Engineer: What surface does this nanobody cover on its target, the DUF1795 domain-containing protein from Cyanobacteriota?

Analyst: It covers several strands and their adjoining loops, where hydrophobic side chains lie among polar and charged ones. All the structures and binding effects here are computed, and none is measured.

Engineer: The target sequence is: MAYWSKFTYEKSTYIIDLDTISAFSSELGNKRITFWLPNSSQPIILNPQGNQEAYKQVLDYLKKTIDRNSKGSWIKINYDRKEFAIDLSRISFFACEQNGRLISFCLPDSATNIILMREGNSDDYQKILDYIKNTTGHSLL

The starting nanobody, numbered sequentially along its chain, is: QVQLVETGGGLVQPGGSLRLSCTASGFISLNSYITWYRQAPGKQRELVAVILLRNGAKNYTDSVRGRFTISRDNTKNMVYLQMNSLKPEDTAVYYCNVLNSDSWGQGTQVTVSS

Computed backbone of the complex, before any changes:
């Protein structure tokens, strides 16, 4: 299936299948939403005032698709003072330190690494372990 | 083999600040994770913070989040730990290391007391 959106951003018209986006982030304290185009390191950064139409479309998508858990692979985590929504089905590998003190993975369409520490992100760390076990049948630990 | 040297420790009052430095002699891959650990008397060494040199991705344990900041300067082969709002329970010998290395430096003593 697909979720096509059309909007103008920085003097260009985009037609984007939002179902292809692997992660969204929002900054705490302001309402900006960031996501990354597939196979591009270039972020789209939407300000609710300056990018009103695009912002509304993306926010509506997040509510209808991610919050309704319609795909079942999305999680929300707090990381680096931002809230991320990540489609774990798009992550190709997870790495774990040999003593289980951290898990890391890359967001496929950005230059961002997510590093979760067992002792500092225990709930989110456990979400990732559970996803891996339930989806792959393997335990990282 | 790369060697890491910790500096910047000292005696400070509660609420004070210190900046620790971790200096590398020799080559470190940008795909390396540099960690800060600490060890208080009678306790096991605990991980405090981590940074990936390539892109600066970082994280912290809950006990220091919001008070400590890890950063790097790849042009100088340095990693820093800025410690603010220090508490007596932060008293420890602090070590920096490449993640999963068995080779430890001498560390730098941080003492927080009135």
């Amino acid at each position: 299936m697909a979720y096509w959106s059309k909007f103008t951003y920085e003097k260009s018209t985009y037609i984007i299948d939002l179902d292809t986006i692997s992660a969204f982030s929002s900054e705490l304290g302001n309402k900006r939403i960031t996501f990354w185009l597939p196979n591009s390191s270039q972020p789209i950064i939407l300000n609710p005032q300056g990018n009103q139409e695009a912002y509304k479309q993306v926010l509506d998508y997040l509510k209808k698709t991610i919050d309704r858990n319609s795909k079942g692979s999305w999680i929300k985590i707090n990381y680096d003072r931002k809230e991320f929504a990540i489609d774990l089905s798009r992550i190709s590998f997870f790495a774990c330190e040999q003593n289980g003190r951290l898990i890391s993975f890359c967001l496929p369409d950005s230059a961002t690494n997510i590093i979760l520490m067992r002792e500092g992100n225990s709930d989110d760390y456990q979400k990732i372990l559970d996803y891996i076990k339930n989806t792959t049948g393997h335990s990282l630990l | 083999q790369v060697q890491l040297v910790e500096t910047g420790g000292g005696l400070v009052q509660p609420g004070g600040s210190l900046r620790l430095s971790c200096t590398a002699s020799g080559f470190i891959s940008l795909n390396s994770y540099i960690t800060w650990y600490r060890q208080a008397p009678g306790k096991q060494r605990e991980l405090v913070a981590v940074i990936l040199l390539r892109n600066g991705a970082k994280n912290y344990t809950d006990s220091v989040r919001g008070r400590f900041t890890i950063s790097r300067d790849n042009t100088k082969n340095m990693v820093y730990l800025q410690m603010n709002s220090l508490k007596p329970e932060d008293t420890a010998v602090y070590y920096c290391n490449v993640l999963n290395s068995d080779s430890w430096g001498q560390g730098t003593q941080v003492t927080v007391s009135s």

Does A57W with N59H, both in CDR2, make it a less effective binder? A57 rests against the target's N113. N59 hydrogen-bonds to the target's N121 and I115 backbone, and lies against I115 and M117.

Analyst: Yes, it is predicted to be less effective, and no reliable bound arrangement emerges. Either ring could crowd the interface, but the pair cannot show which is responsible.

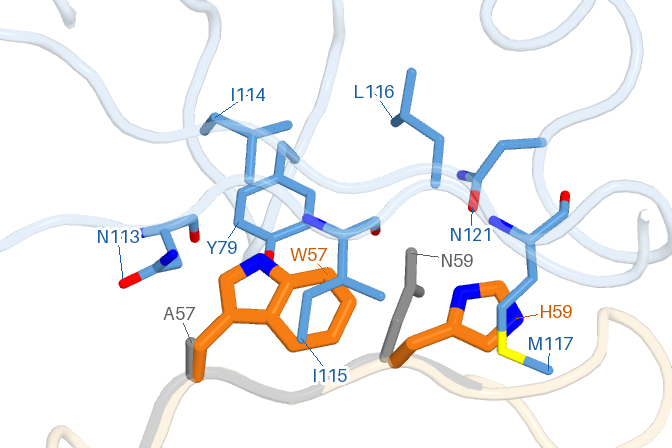
A57W and N59H are overlaid on the earlier pose near target N113, I115 and N121, with old side chains gray, new ones orange and target residues blue. Only one of the repeated predictions is pictured each time, with dashes for its possible hydrogen bonds; the text counts only contacts that most of the models share.

Engineer: Can I order N59R alone, replacing that same hydrogen-bonding asparagine, without worrying about losing binding?

Analyst: No, predicted binding drops, and the placement is uncertain. Arginine is probably too long to reproduce the amide's close bonds.

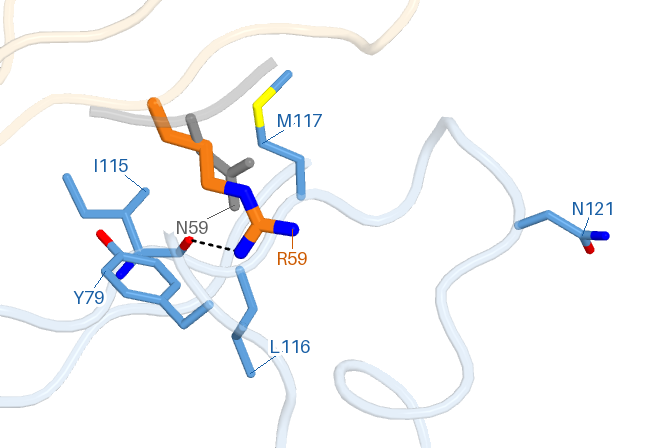
N59R is shown with target I115, M117 and N121.

Engineer: Tell me whether N55S raises, lowers or preserves binding. This CDR2 asparagine bonds to the target's N113 and A111 backbone.

Analyst: It is predicted to preserve it. Serine keeps only the N113 bond. Elsewhere, the binder's N100 gains a bond to target R101, while its L52 and N59 lose packing on N113 and I115. The A111 bond appears dispensable, and the starting design remains the current lead.

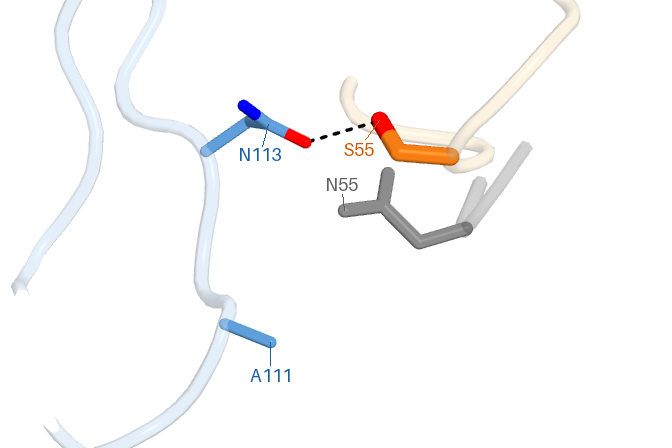
N55S is shown with target A111 and N113.

Engineer: Does Y33N in CDR1 weaken binding? The tyrosine bonds to the target's S104 and leans on I115.

Analyst: Yes, binding is predicted to weaken, with no dependable pose. Asparagine can hydrogen-bond, but likely lacks the ring's reach and packing surface.

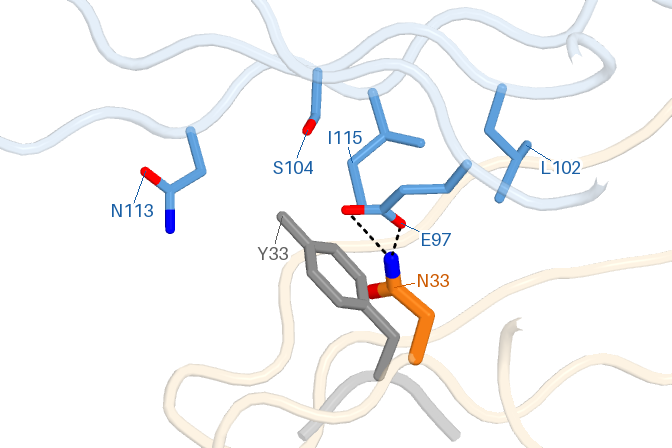
Y33N is shown with target L102, S104 and I115.

Engineer: Is N55H safe to order, given the asparagine's bonds to target A111 and N113?

Analyst: Yes, predicted binding holds steady, although histidine only grazes N113. Neither bond seems essential. We keep N55.

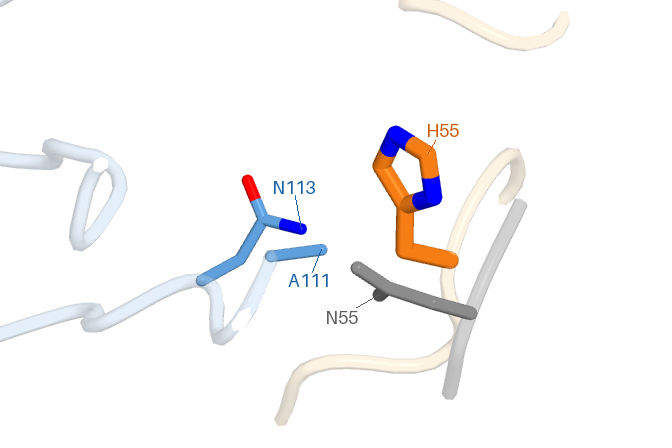
N55H is shown with target A111 and N113.

Engineer: Which way does N59V move binding? It replaces the amide that bonds to the target's I115 backbone and N121.

Analyst: It lowers predicted binding and leaves the pose unresolved. Valine is compact, but its side chain cannot hydrogen-bond. Together with arginine, this suggests the site needs both the right length and the right polar groups.

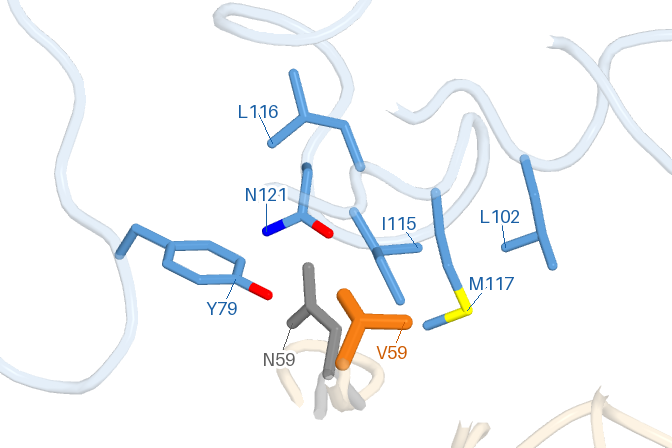
N59V is shown with target I115, M117 and N121.

Engineer: Does R54K make the binder less effective? This CDR2 arginine has no consistent target contact.

Analyst: No, it is modelled as about equally effective. Lysine keeps the charge and just brushes target N113, so little seems to be at stake. The current lead is unchanged.

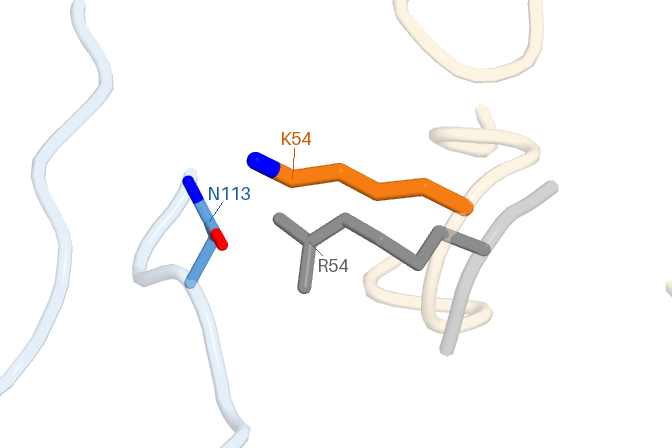
R54K is shown with target N113.

Engineer: Can I order V50F without losing binding? This CDR2 valine sits against the target's L102.

Analyst: Yes, binding is expected to improve, and this becomes the current lead. Phenylalanine packs against target I115 and M117, probably covering that hydrophobic patch more fully. The pose also shifts: the binder's Y33 meets L102, Y37 bonds to E119, and K58 meets D80. The Y33 bond to S104, the N55 bond to A111 and the L52 contact with N113 disappear, so the gain may reflect the whole rearrangement.

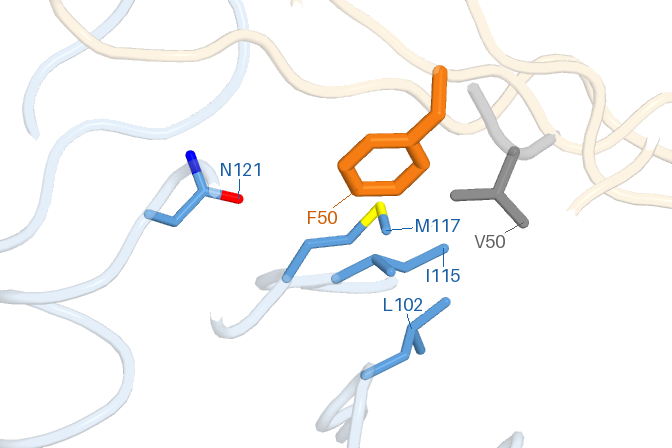
V50F is shown with target L102, I115 and M117.

Engineer: On that design, does Y33A raise, lower or preserve binding? The tyrosine now lies against target L102 and I115.

Analyst: It lowers predicted binding sharply, and no convincing complex forms in the model. A methyl group presumably leaves much of the ring's space empty.

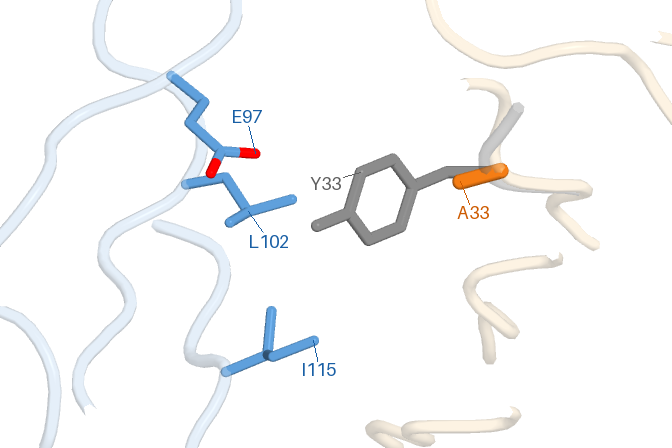
Y33A is overlaid on the earlier pose near target L102 and I115.

Engineer: Does Y33G, replacing the same ring against target L102 and I115, make it less effective?

Analyst: Yes, far less effective in the prediction, again without a settled pose. Glycine offers no side chain and may also loosen the backbone. Even without its S104 bond, the tyrosine seems to matter greatly.

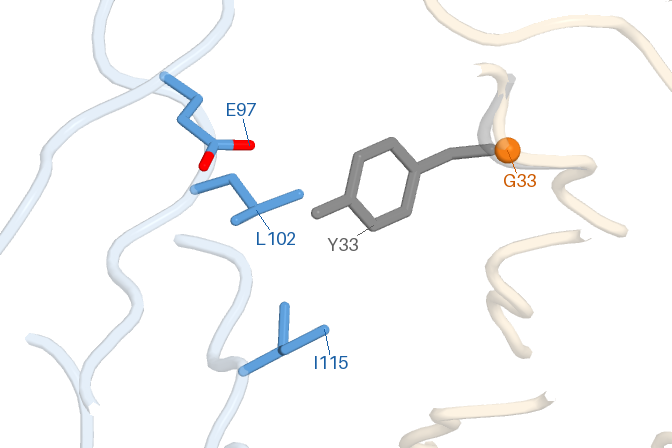
Y33G is overlaid on the earlier pose near target L102 and I115.

Engineer: Can I safely order L52M with K58H, both in CDR2? L52 now has no lasting contact. K58 bonds through its backbone to target Y79 and rests on D80.

Analyst: Yes, predicted binding improves, and both swaps enter the current lead. H58 keeps those contacts and adds a hydrogen bond to D80, while M52 makes no steady contact. The binder's Y33 gains packing on Q98, F50 on L102 and L99 on R101, while Y33 loses it on I115 and N100 on R101. The new bond is a plausible cause, but neither swap is tested alone.

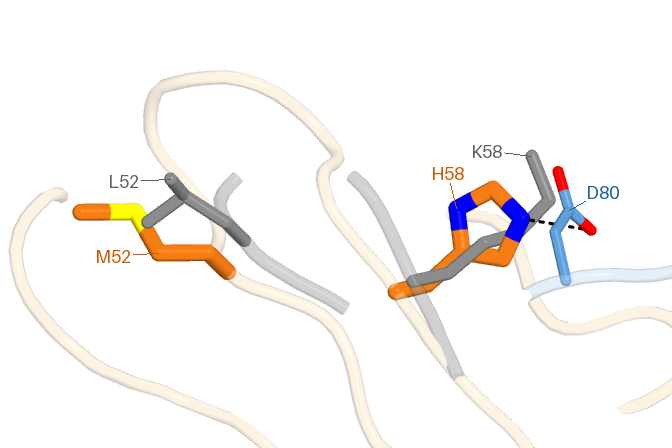
K58H and L52M are shown with target D80.

Engineer: What does Y33R with N59Q do to binding? Y33 now bonds to target E97 and touches Q98 and L102. N59 lies against Y79 and bonds to the D80 and I115 backbones.

Analyst: Predicted binding falls steeply, with no trustworthy pose. Arginine lacks the aromatic ring, and glutamine pushes the amide one carbon farther out. Either or both could be responsible.

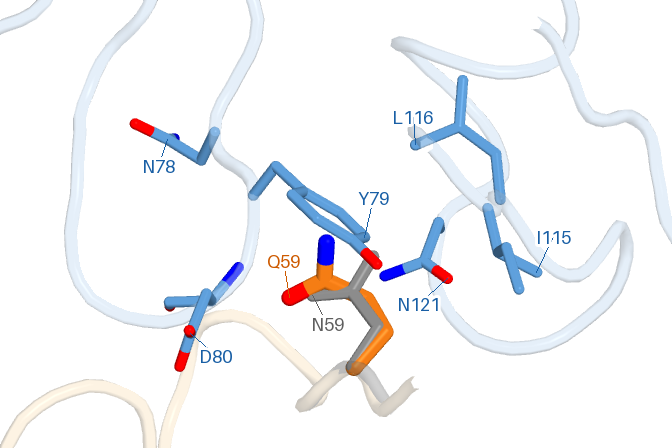
N59Q is overlaid on the earlier pose near target Y79, D80 and I115.

Engineer: Does N31D weaken binding? This CDR1 asparagine has no regular contact with the target.

Analyst: No, predicted binding is about the same. Aspartate makes no regular contact either, so its charge probably goes unfelt. We keep N31.

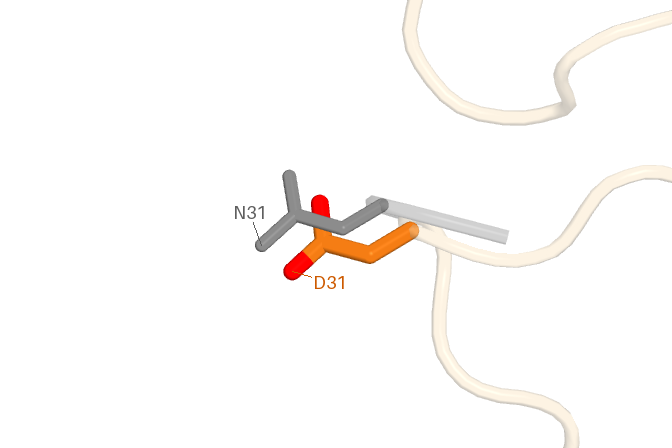
N31D is shown, with no target residue close enough to draw.

Engineer: Can I order A57D without worrying about binding? In the current lead, this alanine touches target I115.

Analyst: Yes, binding is predicted to improve, and the swap carries forward. Aspartate keeps the I115 contact and adds a hydrogen bond to target N113. Its short carboxylate side chain seems well placed to accept a bond from that amide.

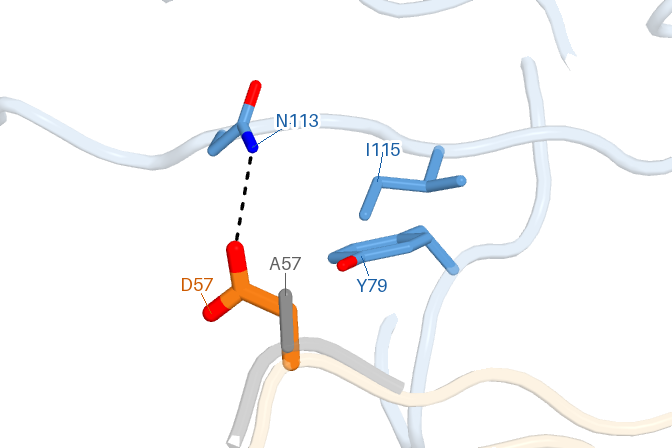
A57D is shown with target Y79, N113 and I115.

Engineer: Does L99A in CDR3 raise, lower or preserve binding? The leucine nestles against target Q98, R101, L102 and M117.

Analyst: It greatly lowers predicted binding, and the pose becomes uncertain. Trimming leucine likely opens a gap among those side chains.

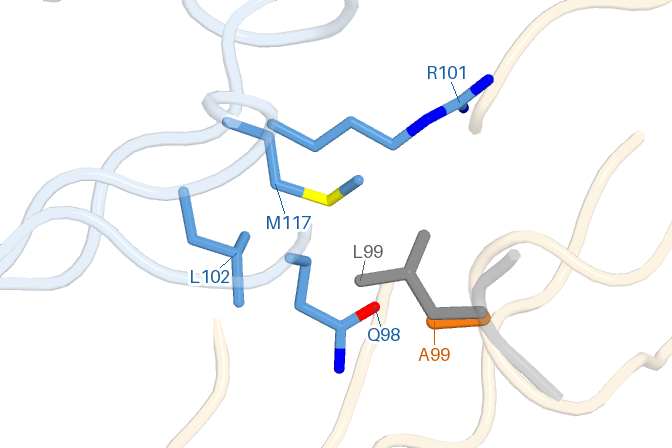
L99A is shown with target Q98, R101, L102 and M117.

Engineer: Which design is best overall?

Analyst: The one carrying V50F, L52M, A57D and K58H. It is predicted to bind far better than the start, with a confidently modelled interface.

Its sequence is: QVQLVETGGGLVQPGGSLRLSCTASGFISLNSYITWYRQAPGKQRELVAFIMLRNGDHNYTDSVRGRFTISRDNTKNMVYLQMNSLKPEDTAVYYCNVLNSDSWGQGTQVTVSS

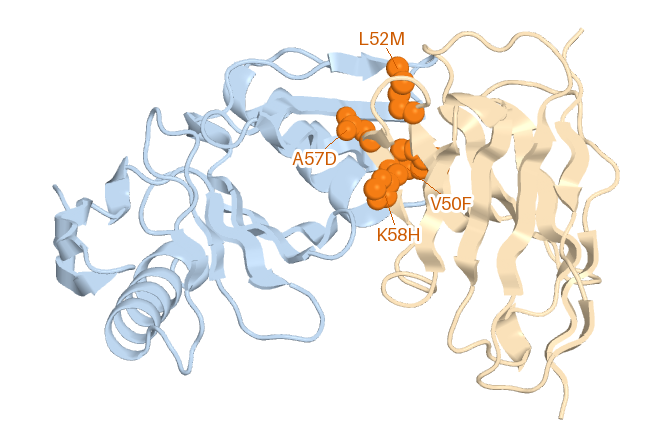
The final complex shows the target in pale blue, the binder in pale orange and the changed side chains as orange spheres.

Engineer: What does this target want from a binder?

Analyst: The predictions favor large side chains over the target's L102, I115 and M117 patch, supplied by the binder's Y33, F50 and L99. Beside that patch they favor well-placed polar groups: N59 toward the target backbone and N121, D57 toward N113, and possibly H58 toward D80. The binder's framework residues, including Y37 and R65, also make contacts, though no swap tests them.

Positions 31, 54 and 55 tolerate the swaps tried without a predicted gain. The predictions argue against shrinking Y33 or L99, and against replacing N59 with something longer or nonpolar.